# Designing a nanobody against an ABM domain-containing protein

The target was an ABM domain-containing protein.

Target sequence: MKNLVIVSFPAKVETLDQLKELLEAALPDTRSFDGCISVRTFIEESSNTIHLIEDWETLEHQANYLSWRIETGLLDLLEPLLLGGASSLKATICGPELTDI

Starting nanobody, numbered sequentially rather than by an antibody scheme: QLQLQESGPGLVKPSETLSLTCTVSGGSINYSFLYLSWIRQPPGKGLEWIGHIDYDGNTKYNPSLENRVTISVDTSKNQFSLKLSSVTAADTAVYYCARRPASSLDPLSSNYRGQGTLVTVSS

Predicted complex (target, then binder):
Amino acid sequence: MKNLVIVSFPAKVETLDQLKELLEAALPDTRSFDGCISVRTFIEESSNTIHLIEDWETLEHQANYLSWRIETGLLDLLEPLLLGGASSLKATICGPELTDI
Amino acid sequence: QLQLQESGPGLVKPSETLSLTCTVSGGSINYSFLYLSWIRQPPGKGLEWIGHIDYDGNTKYNPSLENRVTISVDTSKNQFSLKLSSVTAADTAVYYCARRPASSLDPLSSNYRGQGTLVTVSS
């Protein structure tokens, strides 16, 4: 079953390219992480925000992945790149698709 | 390094309000993907989730406690707090503050947890 998590990275104008490079380097490990089904990437141009559309086998798999990224320093790398620092990173936890609407 | 430290009175009289503060150092509490939670362990029993608060200020509480619990955040001090009203001897426990990924469905899970502080409810 696919569980949706949307992760949004609002970049500073001057660091958008650096954020793209960071994500390009990081996403292979994300896609191979236990329980990751897929990650698609999109840019919302009006806000310089990169959105990751993540499908996970369970939400707990994504939680384990996020914990691993935090422990290995992702927030420190994001701090200079995001408008408002790493605390502006947003995760929208949707979970499984609603199949009755 | 990220650390969470509980503080507050270790002795509370019955019917009064238990009040604890968690101070977070070495990291921020302002992340939308993390919950800030309170957990307790009564003597000789397992861990019990009290509740959590998210970045937006939304709270969720253990239904068995929800009428007596308030969790709040003070981002300017990098702190969050617990108030538990109308305490009895059953509320004697070691209280822990914790930080948990929002996507984790286990309310007792945590990336980081404080050392715990004993609160005794006694006349």
């Amino acid at each position: 079953m696919k569980n949706l998590v949307i992760v949004s990275f609002p970049a500073k104008v001057e660091t958008l390219d650096q954020l793209k490079e960071l994500l390009e380097a990081a996403l292979p490990d994300t896609r191979s992480f236990d329980g990751c089904i897929s990650v698609r990437t999109f840019i919302e141009e009006s806000s310089n925000t990169i959105h990751l559309i993540e499908d996970w086998e369970t939400l707990e798999h994504q939680a384990n992945y996020l914990s691993w990224r935090i422990e290995t320093g992702l927030l420190d790398l994001l701090e200079p790149l995001l408008l408002g620092g790493a605390s502006s990173l947003k995760a929208t936890i949707c979970g499984p698709e609603l199949t009755d609407i | 390094q990220l650390q969470l430290q509980e503080s507050g009175p270790g002795l509370v009289k019955p019917s009064e309000t238990l009040s604890l503060t968690c101070t977070v150092s070495g990291g921020s509490i302002n992340y939308s993907f993390l919950y800030l939670s309170w957990i307790r362990q009564p003597p000789g029993k397992g861990l019990e989730w009290i509740g959590h608060i998210d970045y937006d200020g939304n709270t969720k509480y253990n239904p068995s406690l929800e009428n007596r619990v308030t969790i709040s955040v003070d981002t300017s001090k990098n702190q969050f707090s617990l108030k538990l009203s109308s305490v009895t001897a059953a509320d004697t426990a070691v209280y822990y503050c914790a930080r948990r990924p929002a996507s984790s469905l286990d309310p007792l899970s945590s990336n980081y947890r404080g050392q715990g502080t004993l609160v005794t409810v006694s006349s």

All structures and binding outcomes described here were computed rather than measured.

## 1. F33->L

The predicted takeaway for F33->L, in the binder's CDR1: binding deteriorated sharply from the starting design. F33 had nestled against target L66, L75 and L89, whereas the variant could not be placed reliably. Leucine kept the hydrophobic character, so this cluster of leucines probably needed the size or shape of the ring.

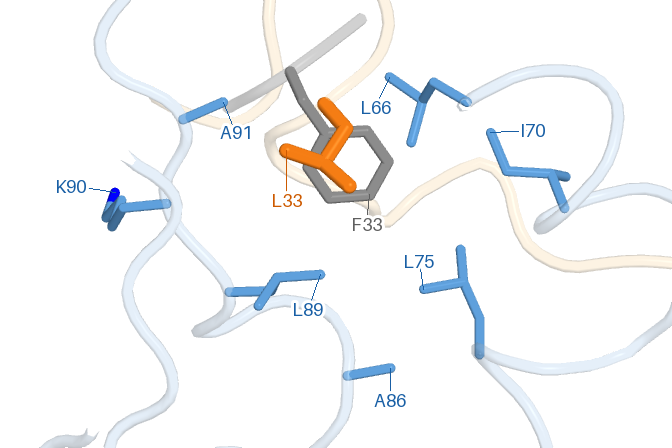
Binder F33->L near target L66, L75 and L89, with the old side chain gray, the new one orange and target residues blue. The close-ups each come from a single predicted structure, whose polar contacts are dashed; a bond that most other predictions lack is treated as absent in the text.

## 2. A102->I

By the model's reckoning, the CDR3 variant A102->I was a stronger binder than the running best. Alanine had made no consistent contact, but isoleucine reached target strand residues A91 and I93, plausibly burying more nonpolar surface. This variant became the running best.

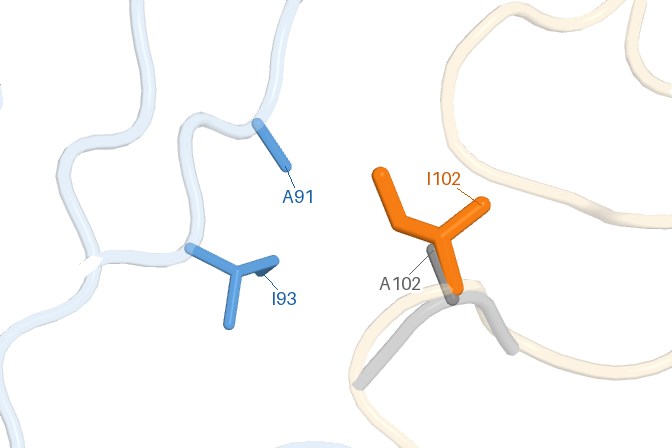
Binder A102->I beside target A91 and I93.

## 3. S32->D, S103->F and S104->R

The variant with S32->D in CDR1 and S103->F and S104->R in CDR3 was predicted to bind far less tightly than the running best. All three serines had made hydrogen bonds: S32 to the backbone of target L89, S103 to target Q62 and S104 to target E60. No dependable binding mode remained, and the loss could not be assigned to any one replacement.

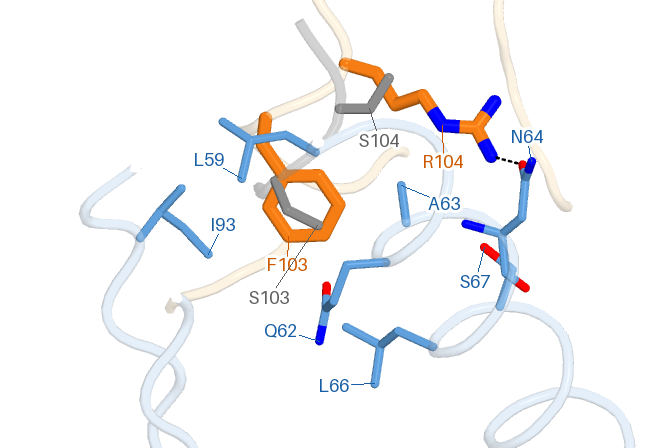
Binder S103->F and S104->R near target L59, Q62, A63 and I93.

## 4. S103->N

Carrying S103->N, the binder was expected to bind far worse than the running best. Besides bonding to target Q62, the serine had rested against target A63 and I93. Asparagine could also offer hydrogen bonds, yet the variant found no convincing fit, suggesting that its larger amide had too little room.

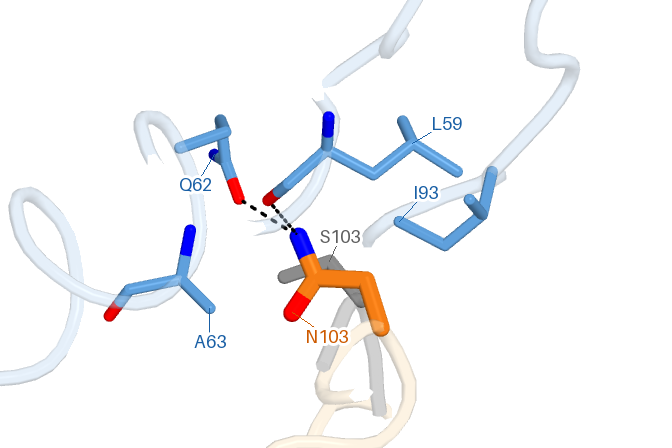
Binder S103->N among target L59, Q62, A63 and I93.

## 5. N30->G, L34->F and N111->D

In the model, the variant with N30->G and L34->F in CDR1 and N111->D in CDR3 looked like a much worse binder than the running best. N30 had only grazed target S87, as L34 had target I70, while N111 lay against target S67. The variant's placement was uncertain, and these modest contacts did not reveal which replacement mattered.

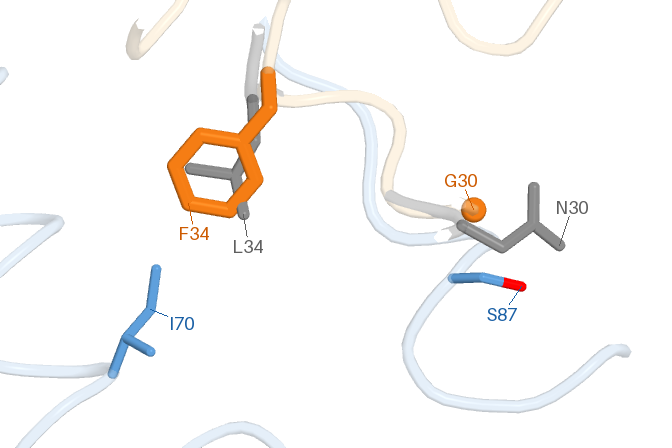
Binder L34->F and N30->G with target I70 and S87.

## 6. Y31->N

The model suggested that Y31->N, in CDR1, severely hindered recognition of the target. The tyrosine had lain across target helix residues L75, A86 and S87, and the variant had no trustworthy orientation. Lost packing may have contributed, though one replacement could not establish the cause.

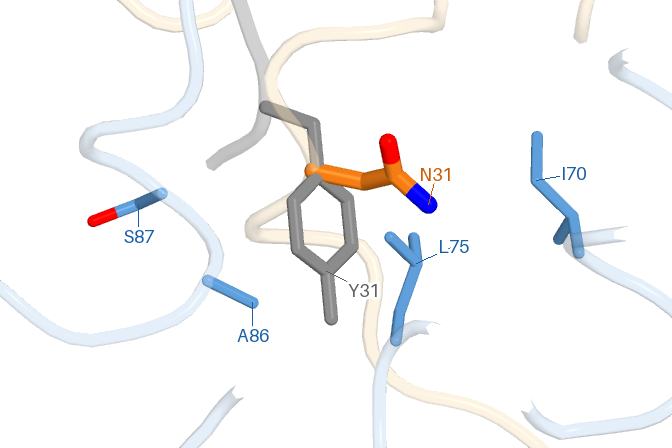
Binder Y31->N near target I70, L75, A86 and S87.

## 7. Y31->F

For Y31->F, the takeaway was that predicted binding deteriorated greatly. Phenylalanine still met target L75, A86 and S87, although binder I102 lost its contact with target A91. Only a hydroxyl had been removed, and it had shown no hydrogen bond to the target, so the local contacts did not explain so large a loss.

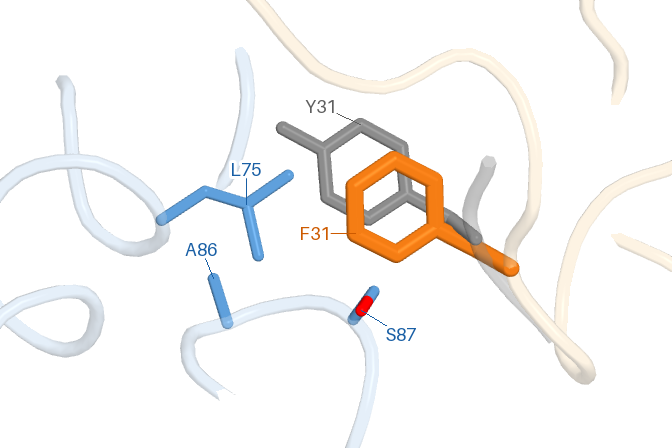
Binder Y31->F beside target L75, A86 and S87.

## 8. S32->Y

As the model reckoned it, the S32->Y variant was a far weaker binder than the running best. Tyrosine leaned on target S88, L89 and K90 but gave up the serine's hydrogen bond to the backbone of target L89. The extra packing apparently could not make up for that bond.

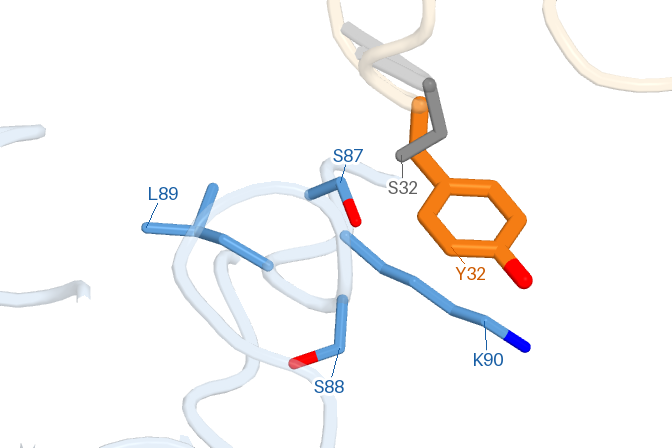
Binder S32->Y alongside target S87, S88, L89 and K90.

## 9. P101->I, N111->D and Y112->K

The modelled complex with the CDR3 replacements P101->I, N111->D and Y112->K held together far more tightly than that of the running best. Proline had contacted target A63, and isoleucine extended along that helix to L66 and S67. D111 kept the packing on target S67 and added a hydrogen bond to it. Where Y112 had merely brushed target E71, the positively charged K112 formed a salt bridge.

Each gain was chemically reasonable, but none was tested alone. All three replacements joined A102->I in the running best. N111->D had also been in the unfavorable combination of trial 5, which showed why a group's outcome could not settle the worth of one member.

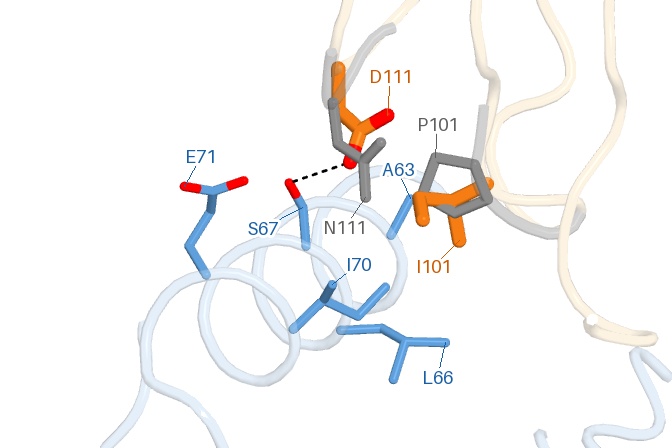
Binder P101->I and N111->D with target A63, L66, S67, I70 and E71.

## 10. N30->L, Y31->H and S103->W

With N30->L, Y31->H and S103->W, the binder was computed to bind far worse than the running best. It could not be positioned with confidence, so its new contacts were unknown. Both Y31, against target L75, A86 and S87, and S103, now hydrogen-bonded to target Q62 and the A63 backbone, had already been sensitive to change. Either might have accounted for the loss.

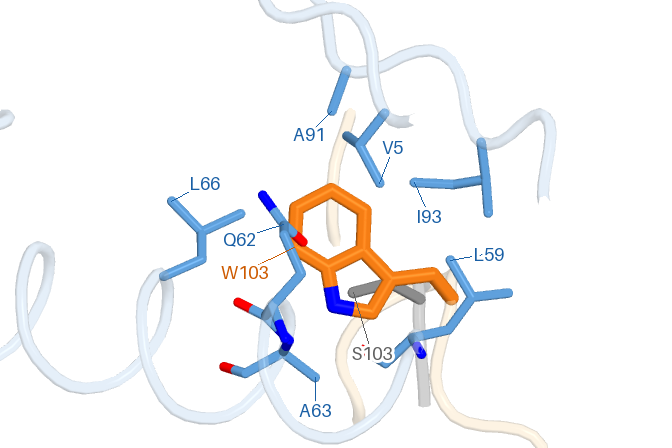
Binder S103->W, laid onto the earlier design's pose, near target Q62, A63, L66 and I93.

## 11. S103->F

The S103->F variant looked, in the prediction, like a far worse binder than the running best. Phenylalanine's side chain could not replace the hydrogen bonds to target Q62 and the A63 backbone, and its ring probably crowded the site. No reliable complex emerged, this time without the accompanying replacements of trial 3.

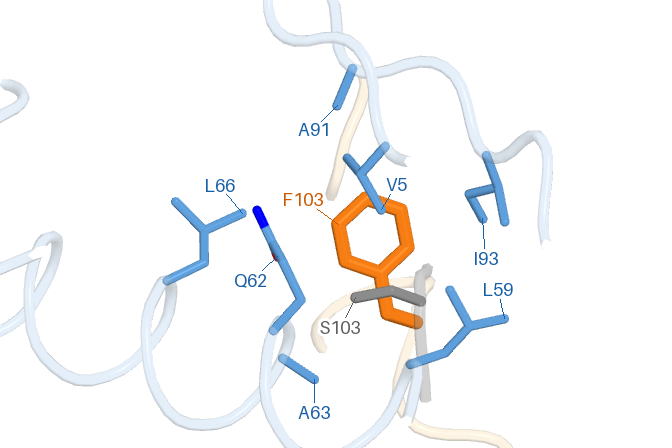
Binder S103->F among target L59, Q62, A63, L66 and I93.

## 12. S32->N

The model suggested that S32->N left recognition of the target about the same. Asparagine preserved the hydrogen bond to the backbone of target L89 and added contact with target K90. Set beside the tyrosine result, this implied that the bond mattered more than added packing. The running best kept S32.

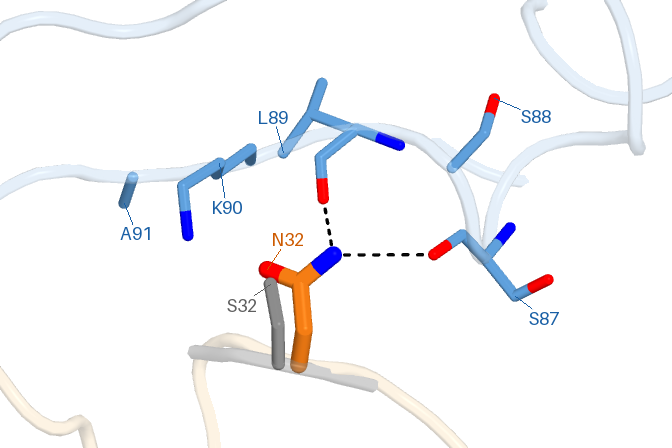
Binder S32->N alongside target S88, L89, K90 and A91.

## 13. Y31->S

The computed takeaway for Y31->S was that binding deteriorated. Of the tyrosine's contacts with target L75, A86 and S87, serine retained only a faint touch on L75, so lost packing was a likely cost. The contacts did not explain why serine did less harm than phenylalanine, which had kept that packing.

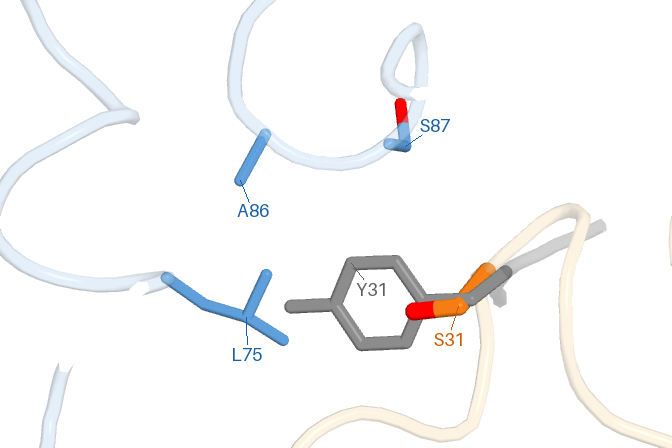
Binder Y31->S near target L75, A86 and S87.

## 14. N30->L

By the model's estimate, the N30->L variant was about as good a binder as the running best. Both side chains only skimmed target S87, suggesting a peripheral position where polarity counted for little. The replacement was not carried forward.

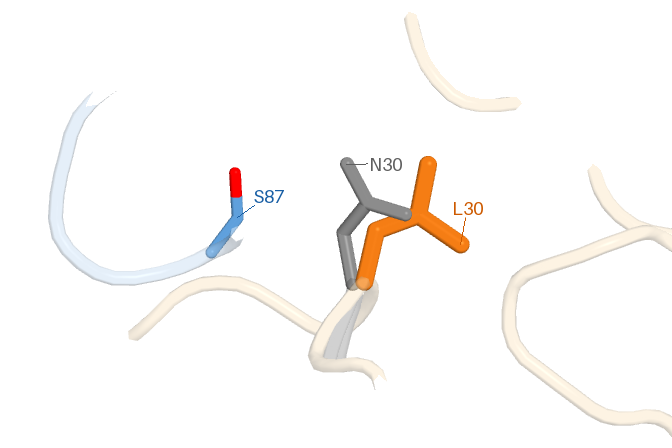
Binder N30->L beside target S87.

## 15. L36->W

The predicted complex between the target and the CDR1 variant L36->W was tighter than that of the running best. Neither residue made a lasting contact with the target, so contacts did not explain the gain. Tryptophan may have supported the binding loops from within the nanobody, but that remained conjecture. The replacement joined the running best.

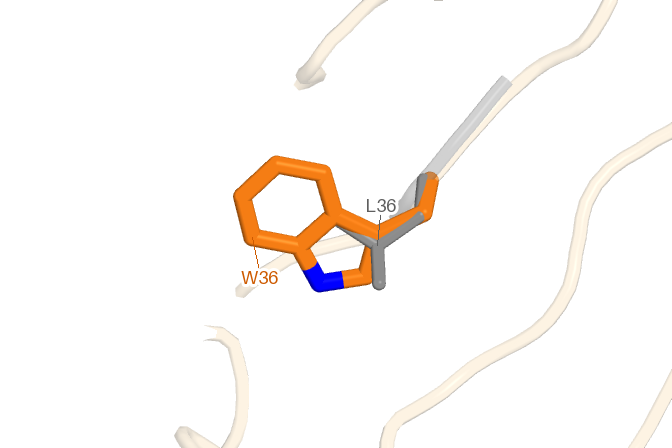
Binder L36->W, with no target residue close enough to be drawn.

## 16. S103->L

Carrying S103->L, the binder was predicted to bind far worse than the running best. Leucine's side chain could not hydrogen-bond to target Q62 or the A63 backbone, and the variant had no well-defined placement. Every replacement tried here, polar or not, was larger than serine, which pointed to a cramped site.

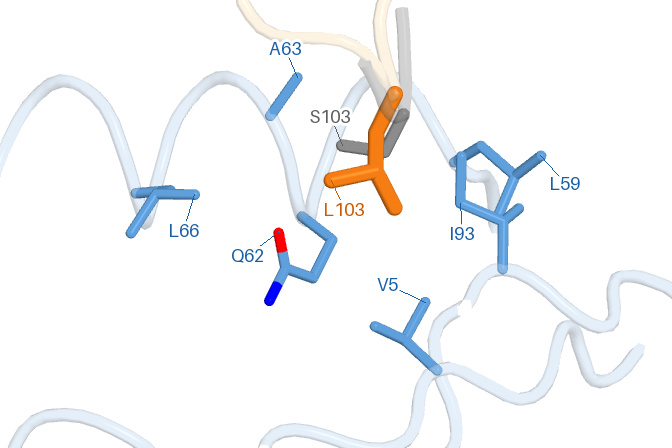
Binder S103->L among target L59, Q62, A63, L66 and I93.

## The final design and what the target favored

The overall best design carried L36->W, P101->I, A102->I, N111->D and Y112->K. It was predicted to bind far better than the start, with a confidently modelled interface.

Final sequence: QLQLQESGPGLVKPSETLSLTCTVSGGSINYSFLYWSWIRQPPGKGLEWIGHIDYDGNTKYNPSLENRVTISVDTSKNQFSLKLSSVTAADTAVYYCARRIISSLDPLSSDKRGQGTLVTVSS

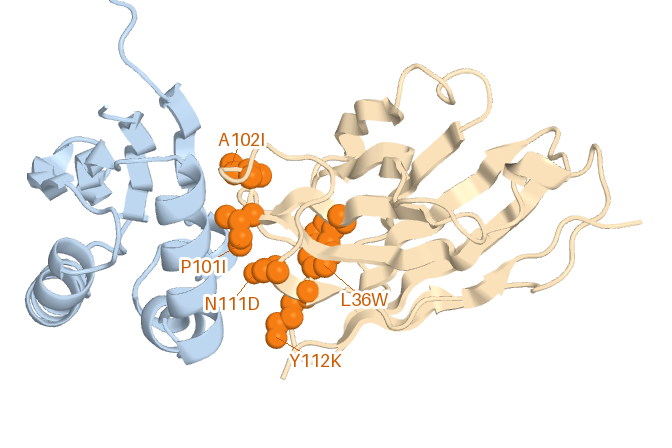
The whole final complex, with the target pale blue, the binder pale orange and side chains that differ from the start as orange spheres.

In the binder's CDR1, the predictions favored tyrosine at 31 against target L75, A86 and S87, and phenylalanine at 33 against target L66, I70, L75 and L89. Between them, position 32 suited a compact polar residue, serine or asparagine, bonded to the backbone of target L89. Tryptophan was preferred at binder position 36, despite making no steady contact.

In CDR3, they favored isoleucines at 101, along target A63, L66 and S67, and at 102, over target A91 and I93. Binder S103 hydrogen-bonded to target Q62 and the A63 backbone, binder S104 bonded to target E60, and binder L105 rested on target L59. Binder D111 and K112 supplied polar partners for target S67 and E71, though their benefit was seen only together with I101.

The predictions argued against enlarging binder S103, trading the backbone hydrogen bond at 32 for bulk, or altering the two CDR1 aromatics, even by replacements as mild as Y31->F and F33->L.